# Reshaping a nanobody against the Terapinvirus tail terminator

The target, the Terapinvirus tail terminator: MTEAVVDIEFPMELSNELLDSILVTAFDGDVGGSNYWLAGAEVSIDRKDTGGPYSYTRWVAVDIKYTDSGSEEPEDEDDELHEFRLDAEAIARGLRTVIKRKREDGKPSDRAKHVLEALVTNDGGMIDADDADLIVQYAVFGKAVFG

The starting nanobody, numbered sequentially along its chain: QVQLVESGGGLVQPGGSLRLSCAASGSISRSNYMGWYRQAPGKQRELVAHIDGFILTLYADSVKGRFTISRDNAKNTVYLQMNSLKPEDTAVYYCNERKSGSFLNADSVDPSNGSWGQGTQVTVSS

The two are predicted to dock like this:
């Protein structure tokens, strides 16, 4: 049985604002949706001198460390420590992977629709901690590994 | 107001190491952001390293790969491990605590922004 298919490509730039919002939501200590499986994280920023008492900064990448077990330290010799750089390209890949996820019936998941709407409207405020964690895990692993 | 006391400064030869400690008088758990800043003679105070309430870190480019910030919330203490020290690292090093916010204003050195320690002198000289 063959269904009619509407095949649409809709290329979109990942804005600096959305990238910053996703990284902050995933890794900031107050909200950090991914923090429960990390062994380390180091943020990279882009500084812009505004002439005032503060530099204007924007998060542009996070270098993470994680163990196979999701612990803060390797638990044994088989629990390896890994490093990964979450930059714009990695986050774009994570977004694409989340958005393409389908339910068993072949329809987009509610999360896929929600994340697509955030991307289309450029609204990082729609991305909560669970969304950000999923985007990160898909960027790193191609699937959800932790949680 | 949290009181911060730095220790571990001193005189060291180029290539040497020092470990700075910053002890807080009150609880710094949860969302407290901690940082190390430095001020060389005749220069503005500048960010060295910043850490959030967990493990997320930010380093100044001039110290990246040589310095490591860490915290022990059970001891209300923040550390700065300084390796491969250079003469240009000579400065008074200050500890800072901020209750909330993001790394968006980590470069801020405004005296009213959070709590500041009195500083510890680090001198790197042959």
């Amino acid at each position: 049985m063959t269904e009619a298919v509407v095949d649409i490509e809709f290329p979109m730039e990942l804005s600096n604002e959305l990238l910053d919002s996703i990284l902050v939501t995933a890794f900031d200590g107050d909200v950090g949706g991914s923090n429960y499986w990390l062994a380390g994280a180091e943020v990279s920023i882009d500084r812009k001198d505004t002439g005032g008492p503060y530099s204007y900064t924007r998060w542009v990448a996070v270098d993470i460390k994680y163990t196979d077990s999701g612990s803060e330290e390797p638990e044994d010799e088989d629990d390896e420590l890994h490093e990964f750089r979450l930059d714009a390209e990695a986050i774009a890949r994570g977004l694409r992977t989340v958005i393409k996820r389908k339910r068993e019936d072949g329809k987009p998941s509610d999360r896929a629709k929600h994340v697509l709407e955030a991307l289309v409207t450029n609204d990082g405020g729609m991305i909560d901690a669970d969304d950000a964690d999923l985007i990160v895990q898909y960027a790193v692993f191609g699937k959800a590994v932790f949680g | 107001q949290v009181q911060l006391v730095e220790s571990g400064g001193g005189l060291v030869q180029p290539g040497g190491s020092l470990r700075l400690s910053c002890a807080a008088s009150g609880s710094i758990s949860r969302s407290n952001y901690m940082g190390w800043y430095r001020q060389a003679p005749g220069k503005q105070r500048e960010l060295v390293a910043h850490i959030d309430g967990f493990i997320l870190t930010l380093y100044a480019d001039s110290v990246k790969g040589r310095f490591t910030i860490s915290r022990d919330n059970a001891k209300n203490t923040v550390y700065l491990q300084m390796n491969s020290l250079k003469p240009e690292d000579t400065a008074v090093y200050y500890c800072n605590e901020r209750k909330s916010g993001s790394f968006l204003n980590a470069d801020s050195v405004d005296p009213s922004n959070g709590s500041w320690g009195q500083g510890t002198q680090v001198t790197v000289s042959s």

Nothing here has been measured: every structure and every effect on binding is a computational prediction.

## CDR2, CDR3 and the target's hydrophobic face

Problem: What do Y33F, L58N and S102T do to the starting nanobody, our first template?

Solution: The variant is predicted to bind much worse. It has no reliable pose, so explanations are tentative. Phe33 lacks the hydroxyl that hydrogen-bonds to target Asp28, and polar Asn58 replaces a leucine resting against target Val43 and Ile45. The original Ser102 only grazes the target.

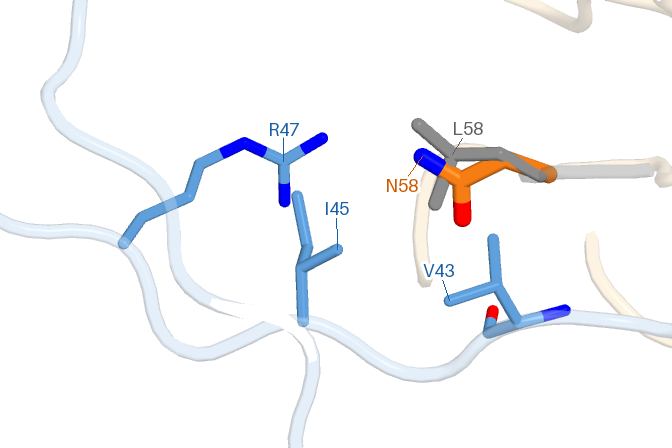
L58N overlaid on the template's pose near target Val43, Ile45 and Arg47, with the old side chain gray, the new orange and the target blue. In every panel, a dashed line is a polar contact in that particular model; only those that persist from model to model count as bonds in the text.

Problem: How do I55V, L104F and D107G fare?

Solution: This variant is predicted to bind better and becomes the template. The pose shifts, and binder position 104, previously peripheral, settles among target Leu23, Val24, Phe27, Asp28, Val43, Trp59 and Val62. Burying a ring in this mostly hydrophobic patch plausibly outweighs Val55's lost packing against target Leu38 and Gly40. Gly107 trades a salt bridge with target Arg47 for a backbone hydrogen bond with target Tyr56.

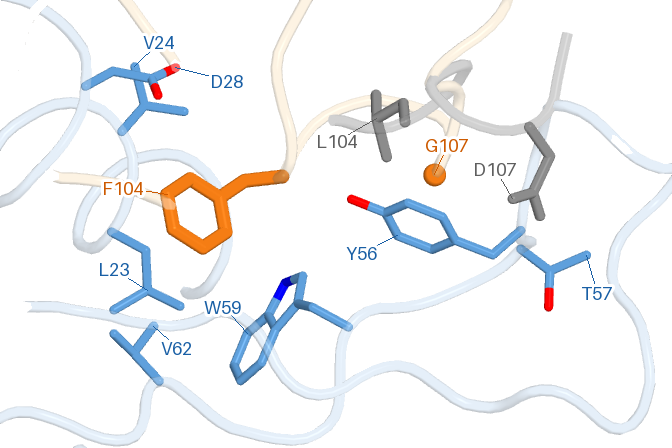
L104F and D107G in the new pose, old binder overlaid, with target Leu23, Val24, Tyr56, Trp59 and Val62.

Problem: What about V55I with Y59H?

Solution: Predicted binding improves, and both replacements join the template. The longer Ile55 regains target Leu38 and Gly40. His59 keeps tyrosine's packing against target Glu42 and adds hydrogen bonds to it. Binder Thr57 also bonds to that glutamate, while binder Lys64 loses its salt bridge there. Either replacement could explain the gain.

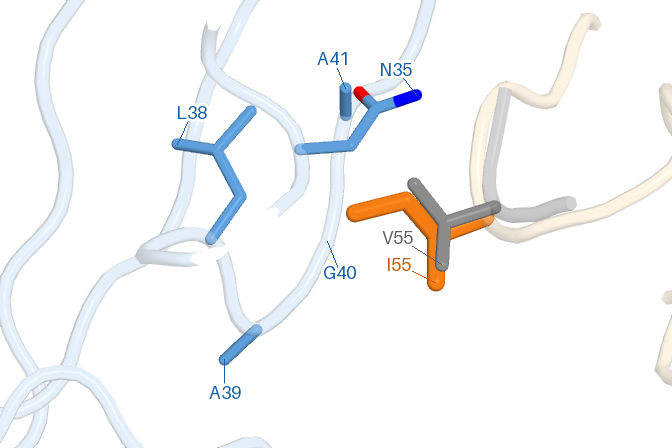
V55I beside target Asn35, Leu38, Gly40 and Ala41.

Problem: What follows from T57L and F104I?

Solution: The pair is predicted to bind worse. In a shifted pose, Ile104 leaves the hydrophobic patch and hydrogen-bonds through its backbone to target Thr57. Binder Leu57 keeps its backbone pairing with target Ala41 and Val43, but lacks threonine's additional bonds to Ala41 and Glu42. Both losses may matter.

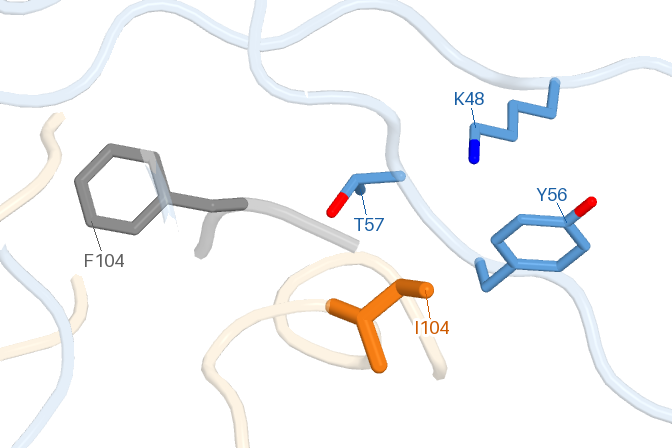
F104I in the new pose, old binder overlaid, near target Lys48, Tyr56 and Thr57.

## CDR1 and the neighboring loops

Problem: Do Y33S and P111Q change anything?

Solution: Predicted binding is about the same, so the template stays. Ser33 gives up the hydrogen bond to target Asp28, and Gln111 loses proline's contact with target Tyr54, suggesting that both interactions are dispensable.

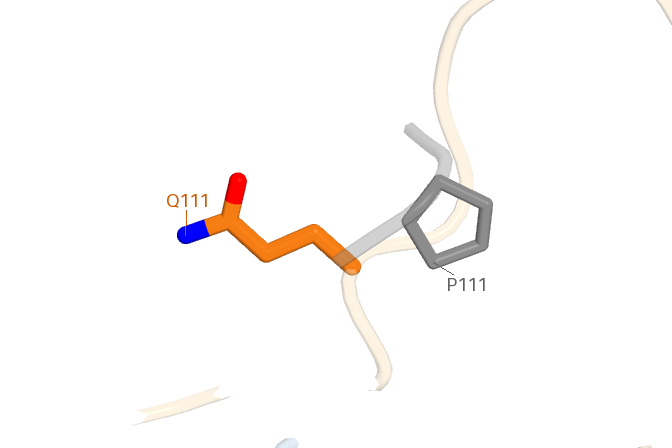
P111Q in the new pose, old binder overlaid, with no target residue close enough to draw.

Problem: How does the template respond to L56Y, F104I and S108T?

Solution: The variant is predicted to bind much worse, and no dependable pose emerges. Tyrosine may be too bulky where Leu56 nestles against target Phe27, Ala41 and Val43, and the Phe104 ring is gone too. The original Ser108 hardly reaches target Tyr56.

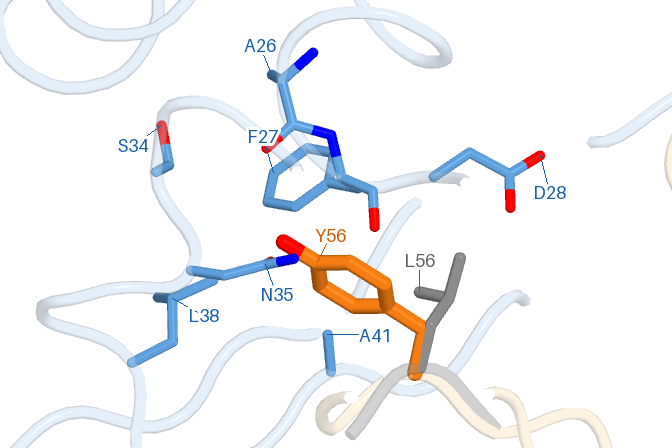
L56Y overlaid on the template's pose among target Phe27, Asp28, Leu38 and Ala41.

Problem: What happens with Y33W, L58M and F103I?

Solution: This variant is predicted to bind about as well and is not kept. Trp33 loses the bond to target Asp28, while Met58 retains target Ile45 but releases Val43. Ile103, like phenylalanine, touches target Val43 and bonds through its backbone to Tyr56, so a ring seems unnecessary here.

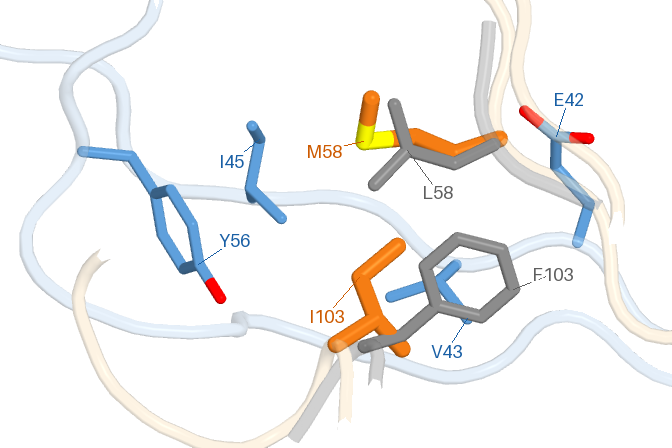
L58M and F103I with target Glu42, Val43, Ile45 and Tyr56.

Problem: And H59S, F103M and N105Q?

Solution: Predicted binding holds roughly level, leaving the template in place. Ser59 still hydrogen-bonds to target Glu42, though other contacts with that glutamate disappear. Met103 preserves phenylalanine's contacts, and Gln105, replacing a barely engaged asparagine, reaches target Val24. Gains and losses may cancel.

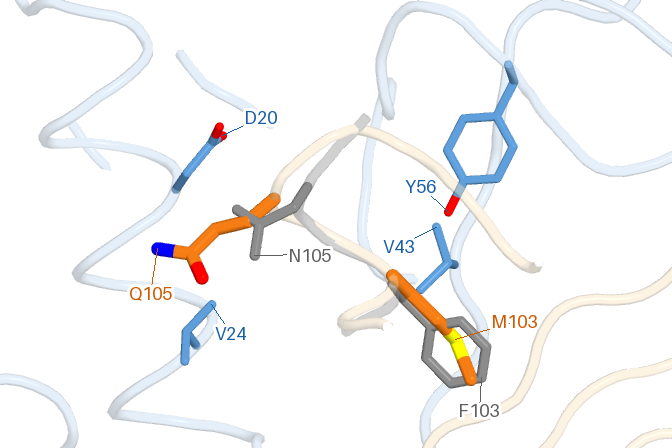
F103M and N105Q with target Asp20, Val24, Val43 and Tyr56.

Problem: Where do R30H, S31N and F104E lead?

Solution: They give a variant predicted to bind much worse. His30 gains a hydrogen bond to target Asp30, and position 31 stays marginal. But the pose shifts, leaving Glu104 outside the hydrophobic patch and near target Asp20. Exchanging a buried ring for charge repulsion is the likeliest cause.

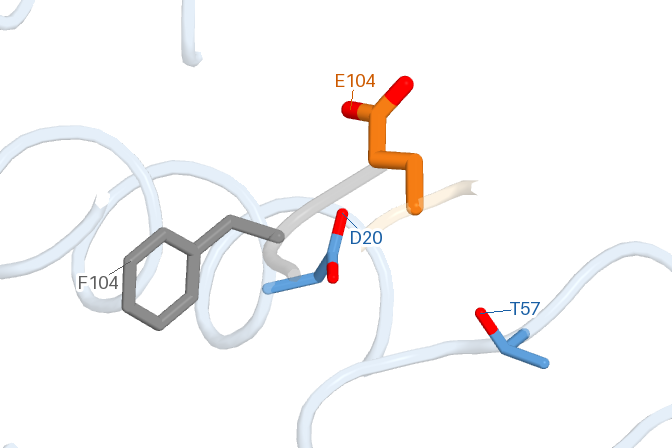
F104E in the new pose, old binder overlaid, near target Asp20 and Thr57.

## Along CDR2 and the flanks of CDR3

Problem: What is the effect of F54P and F103L?

Solution: The variant is predicted to bind better and takes over as template. Both positions keep their partners: target Asn35 for Pro54, target Val43 and Tyr56 for Leu103. Binder Ile55 adds packing against target Asn35 and a backbone hydrogen bond with Ala41, while binder Tyr33 loses its bond to target Asp28. Proline may shape CDR2 for strand pairing, though neither replacement is tested alone.

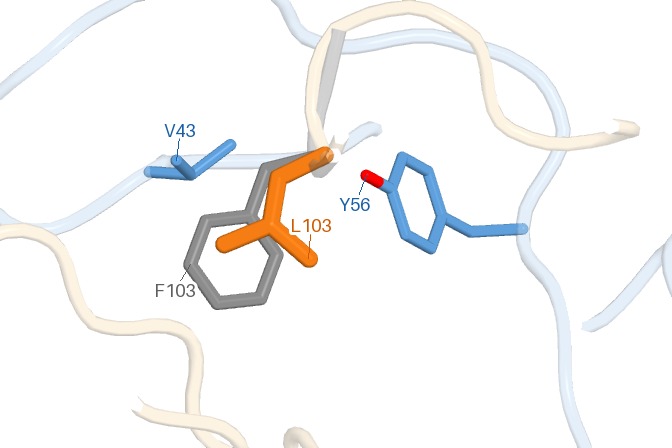
F103L beside target Val43 and Tyr56.

Problem: How do G101R, A106L and S108D compare with this template?

Solution: Predicted binding is worse. Arg101 finds no lasting partner where glycine brushes target Asp28, Leu106 loses alanine's packing against target Thr57, and Asp108 only skims target Tyr54. Binder Pro54 also leaves target Asn35. Larger side chains may fit this loop poorly.

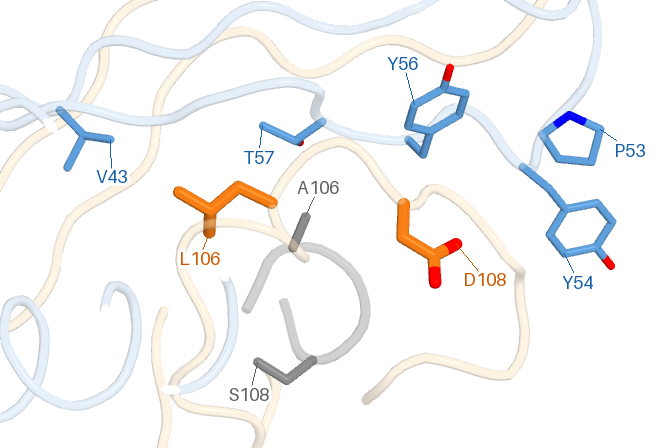
A106L and S108D with target Val43, Tyr54, Tyr56 and Thr57.

Problem: What if only G101R and A106L are made?

Solution: This version is predicted to bind much worse than the template. Arg101 now forms a salt bridge with target Asp28, yet Leu106 again loses target Thr57. Binder Leu58 and Leu103 lose contacts with target Tyr56, as does Pro54 with target Asn35. The new charge pair apparently cannot compensate, and the comparison suggests that S108D softens the damage.

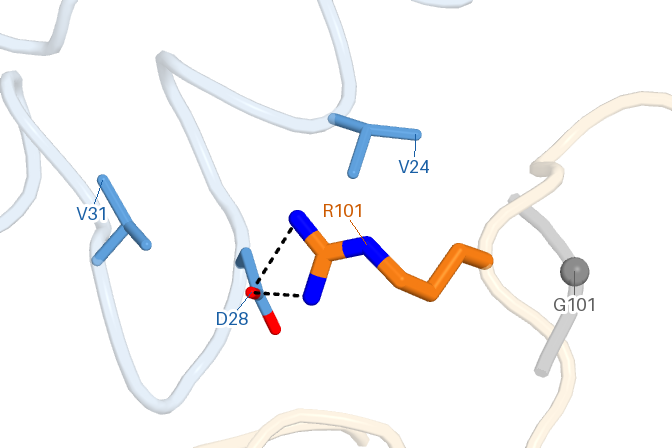
G101R in the new pose, old binder overlaid, near target Val24, Asp28 and Val31.

Problem: What comes of pairing L58V with A106L?

Solution: The result is predicted to bind worse. Val58 keeps target Val43 but swaps Tyr56 for Ile45, while Leu106 moves from target Thr57 to Tyr56. Binder Tyr33 regains target Asp28, and Pro54 loses target Asn35. These exchanges do not clearly explain the decline.

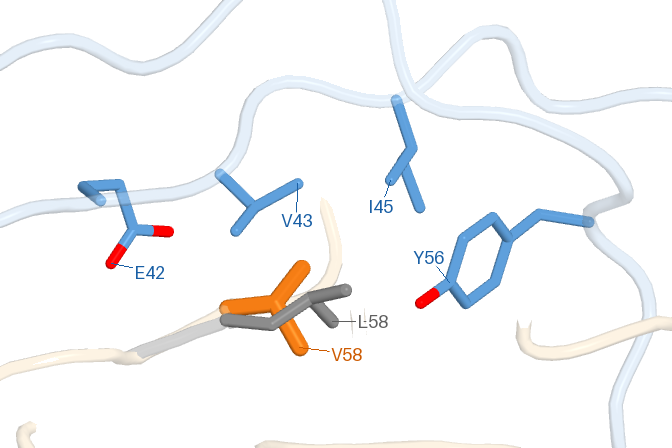
L58V with target Glu42, Val43, Ile45 and Tyr56.

Problem: How do D52I, L58V and N113D play out?

Solution: Predicted binding is much worse. Ile52 removes a negative charge near target Asp28, which looks helpful, but the pose shifts. Binder Ile55 loses its backbone bond to target Ala41, Leu103 leaves target Val43 for Leu23 and Asp20, and Val58 again trades target Tyr56 for Ile45. Position 113 stays out of contact. Perhaps Asp52 supports CDR2's shape.

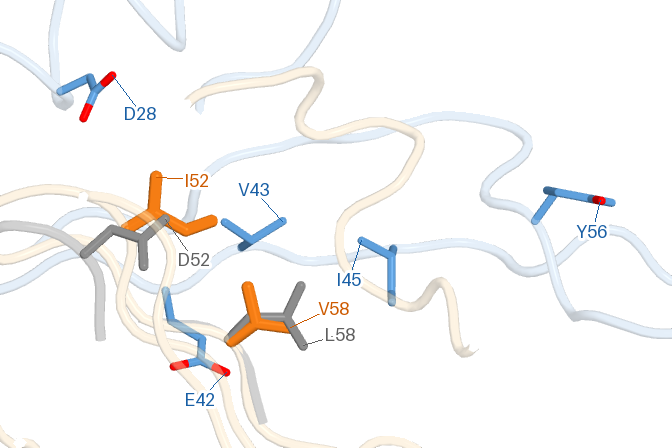
L58V and D52I with target Asp28, Val43, Ile45 and Tyr56.

Problem: What do G101R and D110N do together?

Solution: The variant is predicted to bind worse. Asn110 gains contact with target Tyr54, but Arg101 has no stable partner, and binder Pro54 and Leu58 lose target Asn35 and Tyr56, respectively. Every variant carrying Arg101 declines, hinting that the loop benefits from glycine's flexibility.

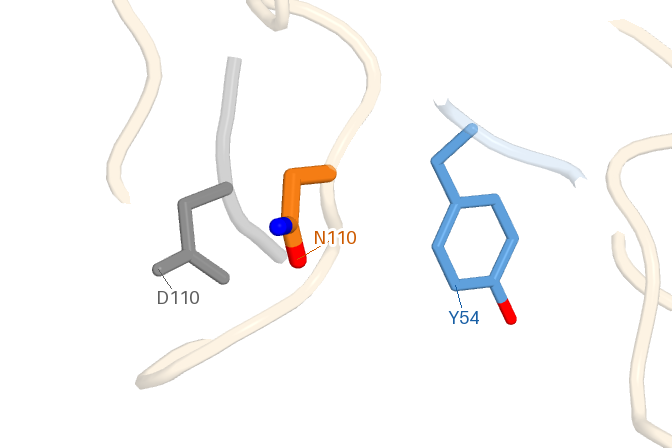
D110N beside target Tyr54.

## What the target wants

The best design carries F54P, Y59H, F103L, L104F and D107G. It has a confidently modelled interface and is predicted to bind much better than the start.

Its sequence: QVQLVESGGGLVQPGGSLRLSCAASGSISRSNYMGWYRQAPGKQRELVAHIDGPILTLHADSVKGRFTISRDNAKNTVYLQMNSLKPEDTAVYYCNERKSGSLFNAGSVDPSNGSWGQGTQVTVSS

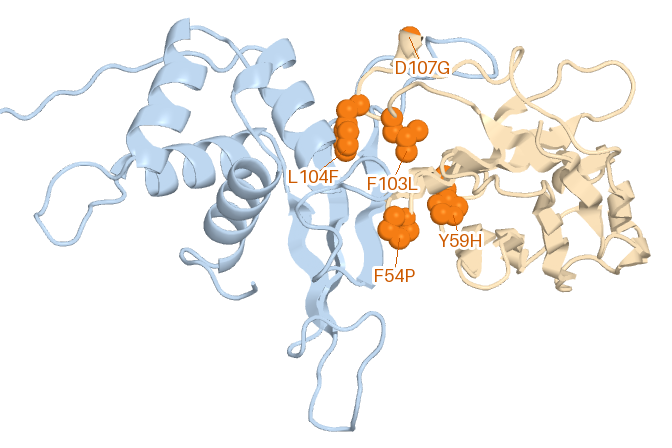
The final complex, with the target pale blue, the binder pale orange and side chains that differ from the start as orange spheres.

The predictions favor two anchors, though replacements made in groups leave individual roles inferred. One is binder Phe104, an aromatic ring in the hydrophobic patch around target Phe27, Val43 and Trp59. The other is CDR2, whose backbone pairs with target Ala41 and Val43. There the models favor hydrophobic Ile55, Leu56 and Leu58 following Pro54, with hydrogen-bonding Thr57 and His59 facing target Glu42.

Binder position 103 accepts several hydrophobic side chains, and position 33 appears tolerant. The predictions argue against isoleucine or glutamate at binder position 104, tyrosine at 56, shorter side chains at 58, bulky ones at 101 and 106, and isoleucine at 52.